The target is the bacteriocin immunity protein from Enterococcaceae.

Target sequence: MLDQRERSAQKIIHDLFNDLEKSKDSSFKDIQDVLMKVYQKLDDPKIEQAPLVNRLVNYISFTAITKKLKFSSMQNEWIMELSTIGRKAGLNGVYRSDYGDKNQF

Starting nanobody, numbered sequentially along the chain: QVQLVESGGGLVQAGGSLRLSCAASGFTFDEAFMYWYRQAPGKEREWVAAIGGGGSYTRYADSVKGRFTISRDNAKNTVYLQMNSLKPEDTAVYYCNVKYYSPNGEGHNYWGQGTQVTVSA

Predicted complex (target, then binder):
């Protein structure tokens, strides 16, 4: 069963999303869109979790830099936890030309 | 325990409107993502709309954008789907869905029984 992995990645995504939504700040809309898409995709057992989570973290990081978004310390903690999960992808998740592209999700 | 009960389906002519409701219980409603899915005869279940726990974030499938509106009332533990400009292609059983995490961190998907929407030409 995938309970441990789903709980870790999906739970972290859920918490991050809820916290971002509390701000009601529309500048996070693109990040929220990708968080929700990844959250739903992780229900599919055919999806390799680590590569998808790695792309998610890369998108969040790129978008935050280009749009000058600031995260709280708790939000940064959750993003770091996701980064740890995504690094399990190894080279499959390292080189991507689509970092800022929402459509990859 | 967790229960989702859909209502508001029925027969409607093309161009008409329906409002679906999903009454929820047994979990922390205002933290949960809520979803509508639908399944037409002979097809796989497809996602229709999503709403964040606070109700400010919404997202829609391309096929329903501009016609359907998801909303929630956290005081009544209810999520809604307002369906306008209905087309025969919208004919399906509509399901309410939630993924909920227990206190020990286990994630569980819950589905309602569904409500039939039939759109006649």
């Amino acid at each position: 069963m995938l309970d441990q992995r789903e709980r870790s990645a999906q739970k972290i995504i859920h918490d991050l999303f809820n916290d971002l939504e509390k701000s009601k700040d529309s500048s996070f809309k693109d990040i929220q869109d990708v968080l929700m898409k990844v959250y739903q995709k992780l229900d599919d057992p055919k999806i390799e979790q680590a590569p998808l989570v790695n792309r998610l973290v890369n998108y969040i990081s790129f978008t935050a830099i280009t749009k000058k978004l600031k995260f709280s310390s708790m939000q940064n903690e959750w993003i770091m936890e996701l980064s740890t999960i995504g690094r399990k992808a190894g080279l499959n998740g390292v080189y991507r030309s689509d970092y800022g592209d929402k459509n990859q999700f | 325990q967790v229960q989702l009960v859909e209502s508001g389906g029925g027969l409607v002519q093309a161009g008409g409107s329906l409002r679906l409701s999903c009454a929820a219980s047994g979990f922390t409603f205002d933290e949960a993502f809520m979803y509508w899915y639908r399944q037409a005869p002979g097809k796989e279940r497809e996602w229709v709309a999503a709403i964040g726990g606070g109700g400010s974030y919404t997202r829609y499938a391309d096929s329903v954008k501009g016609r359907f509106t998801i909303s929630r009332d956290n005081a009544k533990n209810t999520v809604y789907l307002q369906m306008n400009s209905l087309k025969p292609e919208d004919t399906a059983v509509y399901y309410c869905n939630v993924k909920y995490y227990s206190p020990n961190g286990e994630g569980h998907n819950y589905w309602g029984q569904g409500t039939q929407v039939t759109v006649s030409a």

All structures and outcomes here are computed, so each verdict reflects a predicted interface and not a measured affinity.

The first mutant is p.Ala32Leu, in CDR1 of the binder, where the alanine only grazes target His14. The edit is predicted to be strongly deleterious. The mutant cannot be placed on the target with confidence, so there are no new contacts to read. Leucine may be too bulky for this part of the loop. The starting design remains the parent, the best design so far, on which the next mutant is built.

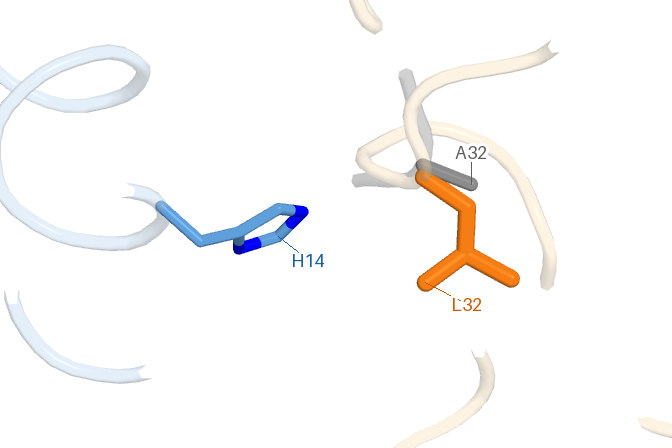
Close-up of p.Ala32Leu with target His14, showing the old side chain in gray, the new one in orange and the target in blue. Dashes in these pictures mark polar contacts in a single prediction; the text follows the consensus of the predictions, so the two can differ.

Next comes p.Tyr101Lys + p.Asn109Tyr, both in CDR3. Binder Tyr101 lies against target Gln10, Lys11, His14 and Tyr39 and hydrogen-bonds to the last, while Asn109 brushes target Asp43. The modelled interaction gets weaker. Lys101 keeps only the packing on target Gln10, and Tyr109 makes little contact. Losing the broad ring at 101 is the likely cost, although the two edits are not separated.

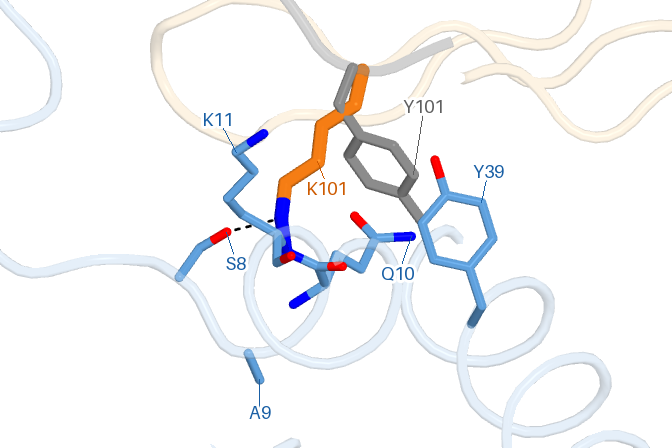
The p.Tyr101Lys edit, with the old binder laid onto the new pose, beside target Ser8, Ala9, Gln10, Lys11 and Tyr39.

In p.Glu31Gln + p.Gly53Thr, both original residues make backbone hydrogen bonds: Glu31 to target His14 and Asn18, and Gly53, in CDR2, to target Glu21. The pair is predicted to impair binding severely. No reliable complex emerges. A branched threonine might distort the CDR2 turn, but either edit could be responsible.

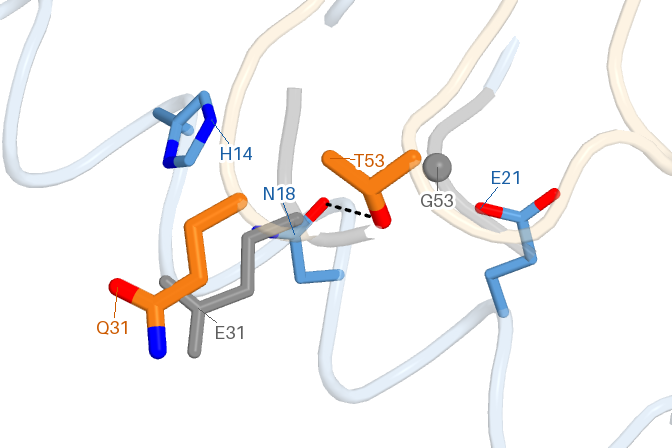
The p.Glu31Gln + p.Gly53Thr edits with target His14, Asn18 and Glu21.

The mutant p.Tyr57Ile + p.Ser102Asp alters CDR2 and CDR3. Tyr57 spreads over target Phe17, Glu21, Lys29, Gln32, Asp33 and Met36, with a hydrogen bond to Asp33 and a backbone one to Glu21. Binder Ser102 has no stable contact. This mutant is superior by the score and becomes the parent. Ile57 gives up both bonds but keeps all the packing except on target Glu21, and binder Trp47 and Arg59 now rest on target Gln40 and Met36, respectively. Since Asp102 also lacks a stable contact, a compact hydrophobic residue beside target Phe17 and Met36 is the likelier, though unproven, source of the gain.

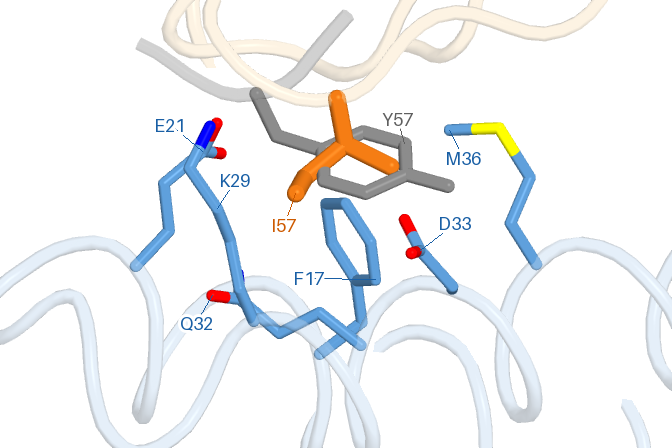
The p.Tyr57Ile edit among target Phe17, Glu21, Lys29, Gln32, Asp33 and Met36.

With p.Ile57Val, the side chain lying on target Phe17, Lys29, Gln32, Asp33 and Met36 loses one carbon. The change is predicted to be neutral, and the parent keeps isoleucine. Valine still reaches target Phe17, Gln32 and Met36, which suggests that these matter more than the charged residues around them.

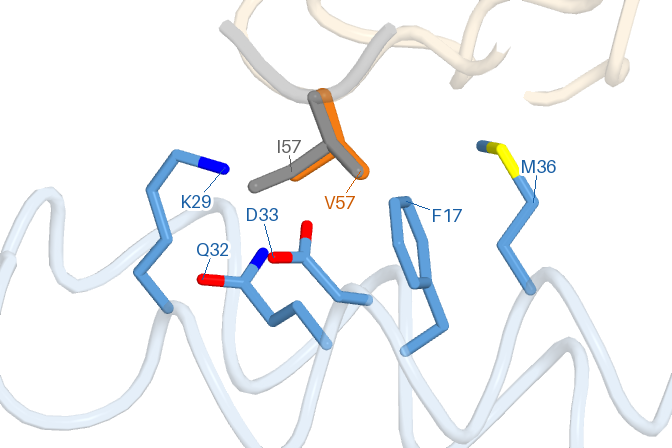
The p.Ile57Val edit with target Phe17, Lys29, Gln32, Asp33 and Met36.

The pair p.Gly52Met + p.Ile57His replaces that same isoleucine along with a CDR2 glycine that just skims target Phe17 and Met36. The modelled interaction gets much weaker. Met52 presses on both of those residues, His57 hydrogen-bonds to target Asp33, and neither His57 nor binder Phe33 covers target Met36. The methionine may be displacing useful packing, and the more polar histidine may add to the cost.

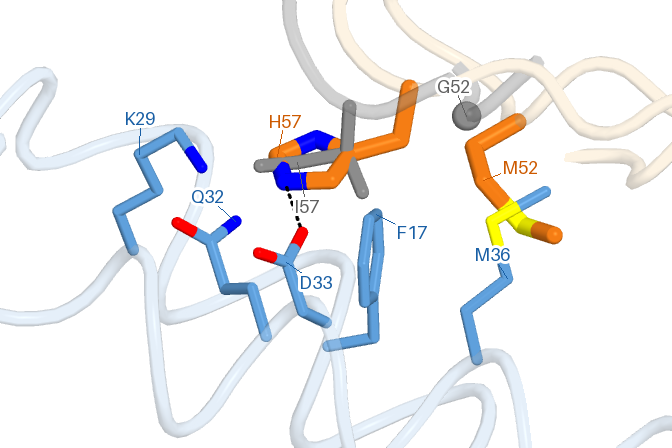
The p.Gly52Met + p.Ile57His edits facing target Phe17, Lys29, Gln32, Asp33 and Met36.

Another CDR2 mutant is p.Ile57Leu + p.Arg59Trp. Ile57 sits on the patch around target Phe17 and Met36. Binder Arg59 hydrogen-bonds to target Gln40 and lies along Met36 and the like-charged Lys37. The combination is far inferior by the score. Leu57 loses target Asp33 and Met36, which Trp59 takes over along with Phe17, and the bond to Gln40 disappears. The large indole may compete with residue 57 for one patch while abandoning arginine's polar role.

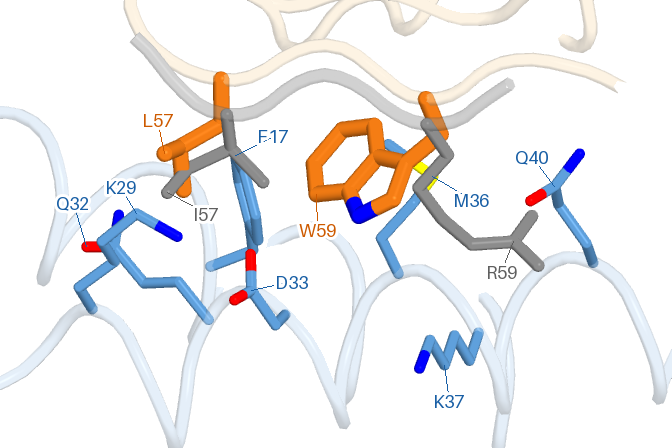
The p.Ile57Leu + p.Arg59Trp edits with target residues including Phe17, Asp33, Met36, Lys37 and Gln40.

Back in CDR1, p.Glu31Leu changes the residue whose backbone bonds to target His14 and Asn18. It is predicted to impair binding. Leu31 preserves both bonds, while binder Arg59 loses its hydrogen bond to target Gln40. The local contacts do not explain the result.

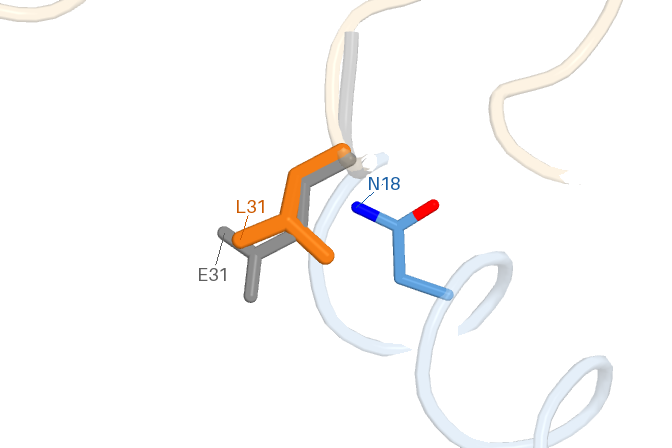
The p.Glu31Leu edit beside target Asn18.

On its own, p.Gly52Met adds a side chain where glycine makes only glancing contact with target Phe17 and Met36. The edit is predicted to be highly deleterious. Met52 again packs against both, and binder Phe33 again loses target Met36. This edit is therefore enough for a large loss without His57, probably because glycine leaves room for neighbouring residues to seat on the target.

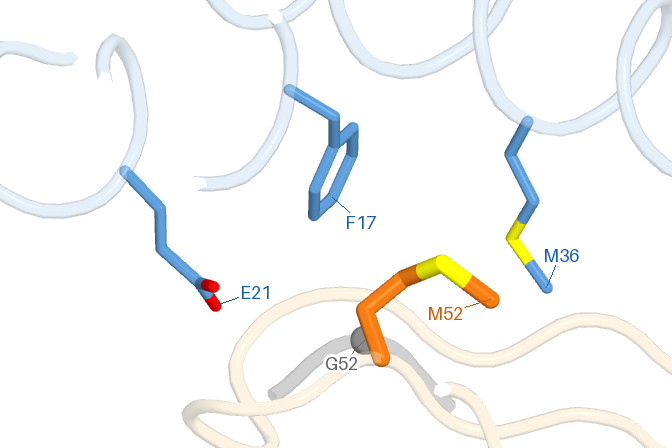
The p.Gly52Met edit with target Phe17, Glu21 and Met36.

The mutant p.Gly53Ala + p.Pro103Ser involves a glycine that, in this parent, lightly touches target Phe17 and Glu21, and a CDR3 proline with no lasting contact. The modelled interaction gets stronger, and both edits are carried forward. Ala53 only brushes target Phe17, Asn18 and Glu21, and Ser103 finds no steady partner. Elsewhere, binder Lys99 gains a backbone hydrogen bond to target Tyr39 and packing on Asp43, and binder Tyr101 bonds to target Gln10. The effect may be indirect, through loop shape, and cannot be assigned to either edit.

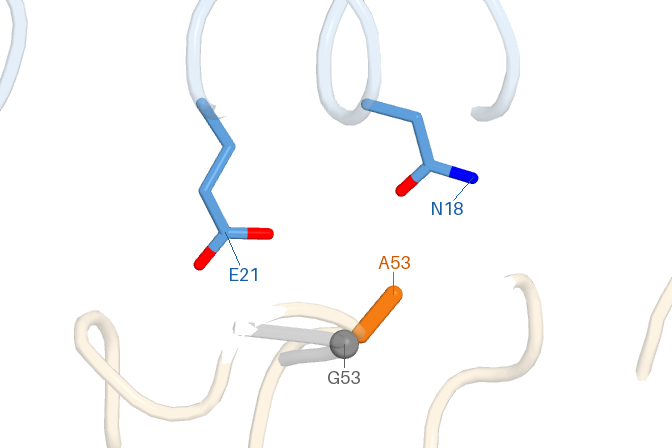
The p.Gly53Ala edit near target Asn18 and Glu21.

One position along, p.Gly54Leu replaces a residue whose only contact is a backbone hydrogen bond to target Glu21. It is predicted to improve binding and joins the parent. Leu54 retains the bond and lays its side chain on target Glu21 and Lys22. Binder Ala53 gains a backbone bond to that glutamate, and binder Ser56 packs against it. Leucine probably covers the aliphatic stems of the two charged residues and steadies the loop around the carboxylate.

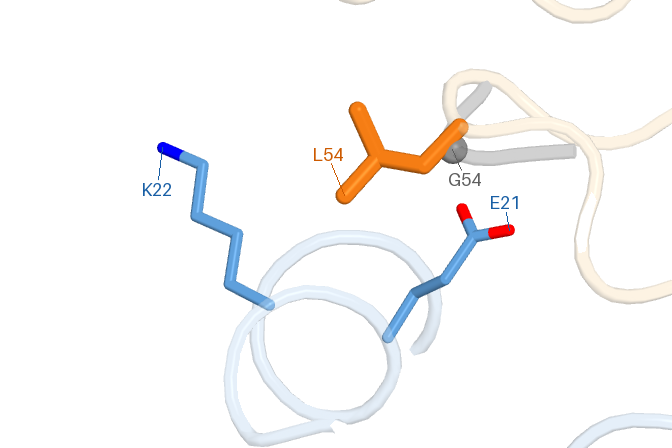
The p.Gly54Leu edit with target Glu21 and Lys22.

Two CDR1 aromatics change in p.Phe33Tyr + p.Tyr35Ala. Phe33 nestles among target His14, Phe17, Met36 and Tyr39, and binder Tyr35 leans on target Gln40. By the score, the mutant is greatly inferior. Tyr33 keeps the same neighbours, whereas Ala35 has no stable contact. Burying a hydroxyl in a largely nonpolar site could be costly, though this mutant alone cannot distinguish that from losing the ring at 35.

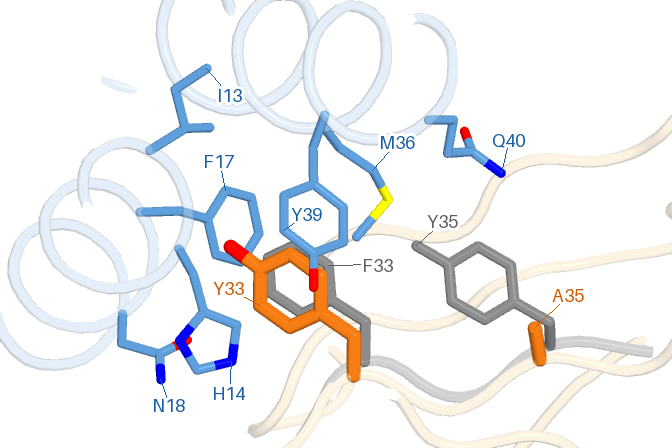
The p.Phe33Tyr + p.Tyr35Ala edits with target residues including His14, Phe17, Met36, Tyr39 and Gln40.

The single edit p.Tyr35Arg puts a positive charge in place of the ring resting on target Gln40. The modelled interaction is essentially unchanged, so tyrosine stays. Arg35 hydrogen-bonds to target Gln40 and forms a salt bridge with Asp43, but binder Arg59 and Tyr101 lose their bonds to target Gln40 and Gln10, respectively. The new polar contacts seem to replace existing ones without adding much.

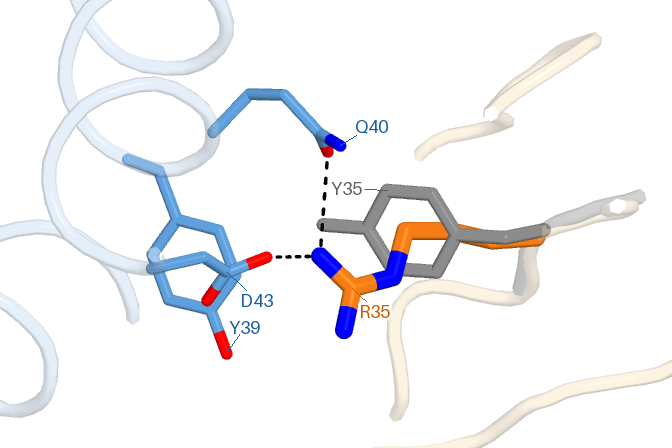
The p.Tyr35Arg edit beside target Tyr39, Gln40 and Asp43.

In CDR3, p.Lys99Leu replaces a lysine that hydrogen-bonds to target Gln10 and forms a salt bridge with Asp43. This is predicted to be deleterious. Leu99 packs against target Tyr39 but makes neither polar contact, and binder Tyr101 also loses its bond to target Gln10. Nonpolar contact apparently does not make up for a well-placed amine here.

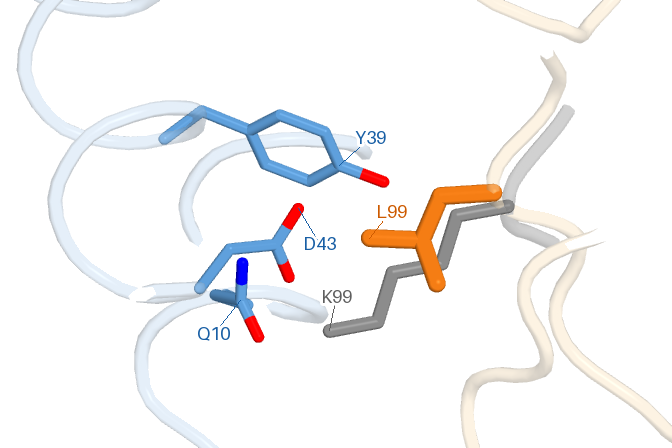
The p.Lys99Leu edit with target Gln10, Tyr39 and Asp43.

For p.Tyr35Leu + p.Ile57Phe, the parent has Tyr35 against target Gln40, and its Ile57 against target Phe17, Gln32 and Met36. The mutant is inferior by the score. Leu35 still meets target Gln40, and Phe57 adds target Asp33 to isoleucine's partners, so these contacts offer no clear cause. A preference for a compact residue over a ring at 57 would fit the earlier mutants, but the edit at 35 may contribute.

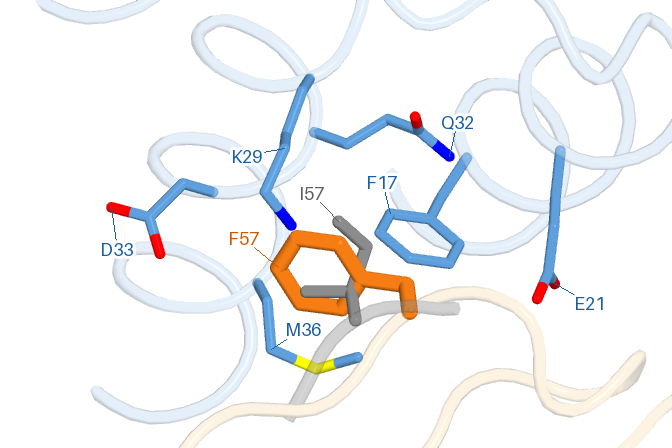
The p.Ile57Phe edit among target Phe17, Glu21, Lys29, Gln32, Asp33 and Met36.

Both edits of p.Gly52Phe + p.Leu54Ile fall in CDR2. Gly52 grazes target Phe17, Glu21 and Met36, while binder Leu54 covers target Glu21 and Lys22 and makes a backbone bond to the former. Together they are predicted to impair binding sharply. Phe52 pushes against target Phe17, Met36 and Gln40. Binder Ile54 loses target Lys22, and binder Ala53 loses its bond to target Glu21. Crowding at 52, as inferred for methionine, is the likeliest cause, though the isoleucine is not tested separately.

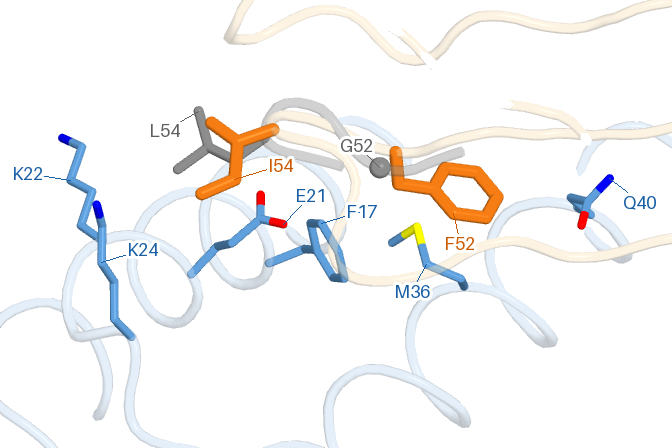
The p.Gly52Phe + p.Leu54Ile edits with target Phe17, Glu21, Lys22, Lys24, Met36 and Gln40.

The edit p.Ile51Val shortens a CDR2 residue that scarcely reaches target Met36. It is predicted to be neutral and is not kept. Valine makes the same faint contact, consistent with a position that contributes little directly to the interface.

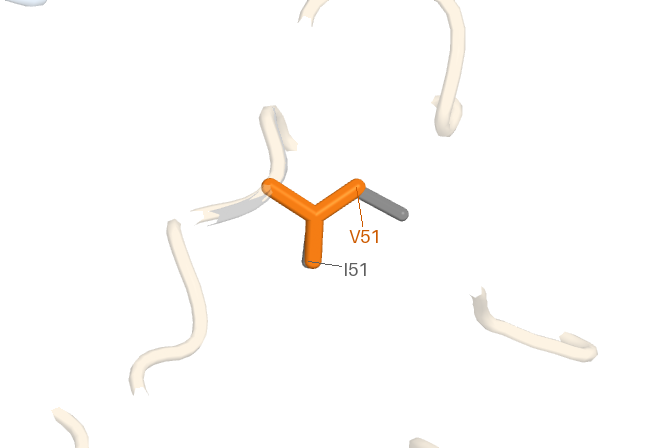
The p.Ile51Val edit, with no target residue close enough to be drawn.

In p.Ala32Ser + p.Gly52His, both original residues make only marginal contact, Ala32 with target His14 and Gly52 with target Phe17, Glu21 and Met36. The modelled interaction gets far weaker. No dependable binding pose is found. Histidine plausibly crowds position 52 like the other large side chains, although serine may also disturb CDR1.

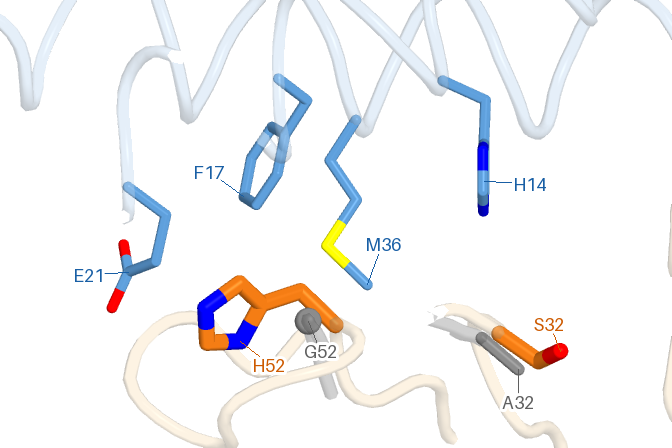
The p.Ala32Ser + p.Gly52His edits with target His14, Phe17, Glu21 and Met36.

With p.Tyr35Gly, the side chain that leans on target Gln40 is removed altogether. The mutant is level with the parent by the score and is not adopted. Gly35 has no steady contact, and binder Tyr101 trades target Gln10 for packing on His14 and a hydrogen bond to Tyr39. The ring at 35 thus appears dispensable, which points to p.Phe33Tyr as the probable cause of the large loss with p.Phe33Tyr + p.Tyr35Ala.

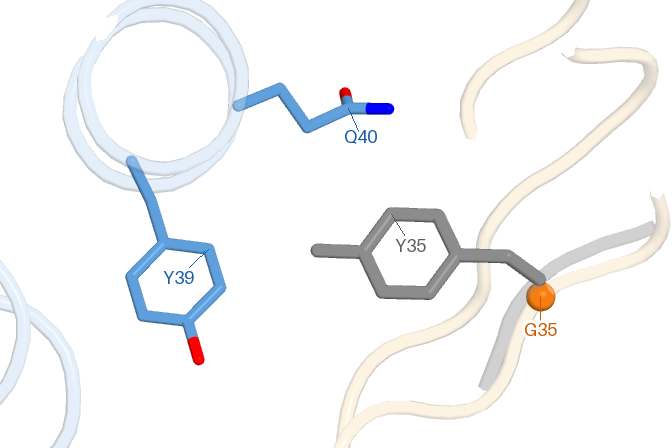
The p.Tyr35Gly edit near target Tyr39 and Gln40.

The best design overall carries p.Gly53Ala + p.Gly54Leu + p.Tyr57Ile + p.Ser102Asp + p.Pro103Ser. It is far superior to the starting design by the score, and its interface is predicted with confidence.

Final sequence: QVQLVESGGGLVQAGGSLRLSCAASGFTFDEAFMYWYRQAPGKEREWVAAIGALGSITRYADSVKGRFTISRDNAKNTVYLQMNSLKPEDTAVYYCNVKYYDSNGEGHNYWGQGTQVTVSA

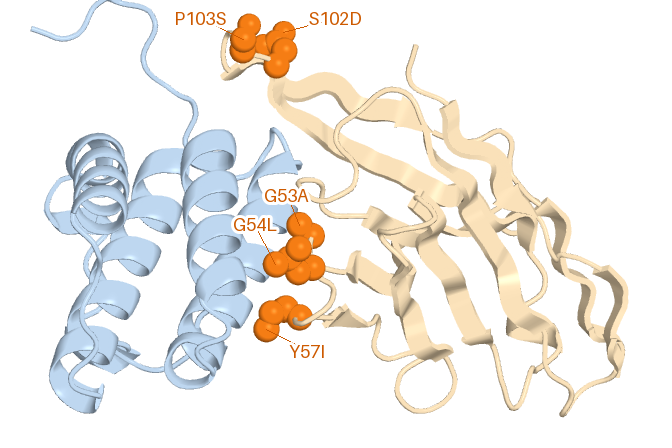
The whole final complex, with the target in pale blue, the binder in pale orange and the side chains that differ from the start as orange spheres.

Against this target, the predictions favor a binder that covers the helical patch around target Phe17 and Met36 with closely fitting nonpolar side chains: phenylalanine at binder position 33, and isoleucine or valine at 57. They also favor a CDR2 loop whose backbone, from 53 to 56, hydrogen-bonds to target Glu21, helped by the hydroxyl of binder Ser56. Leucine at 54, lying over target Glu21 and Lys22, is the only gain traced to a single edit, since the other retained edits arrive in pairs.

Around that core, the preferred design has binder Lys99 pairing with target Asp43 and Gln10, binder Tyr101 lying on target Gln10, Lys11 and Tyr39, and binder Arg59 bonding to target Gln40. Glutamate is preferred to leucine at binder position 31, even though its bonds to target His14 and Asn18 come from the backbone. Binder position 35 accepts arginine or glycine, and 51 accepts valine, without predicted gain.

The predictions argue most clearly against bulk at binder Gly52 or Ala32 and against losing the charge at 99. Paired edits also cast suspicion on a hydroxyl at 33, a ring at 57, tryptophan at 59 and lysine at 101. Extra contacts alone are a poor guide, because a side chain that touches more of the target can still weaken the modelled interaction, probably by displacing its neighbours.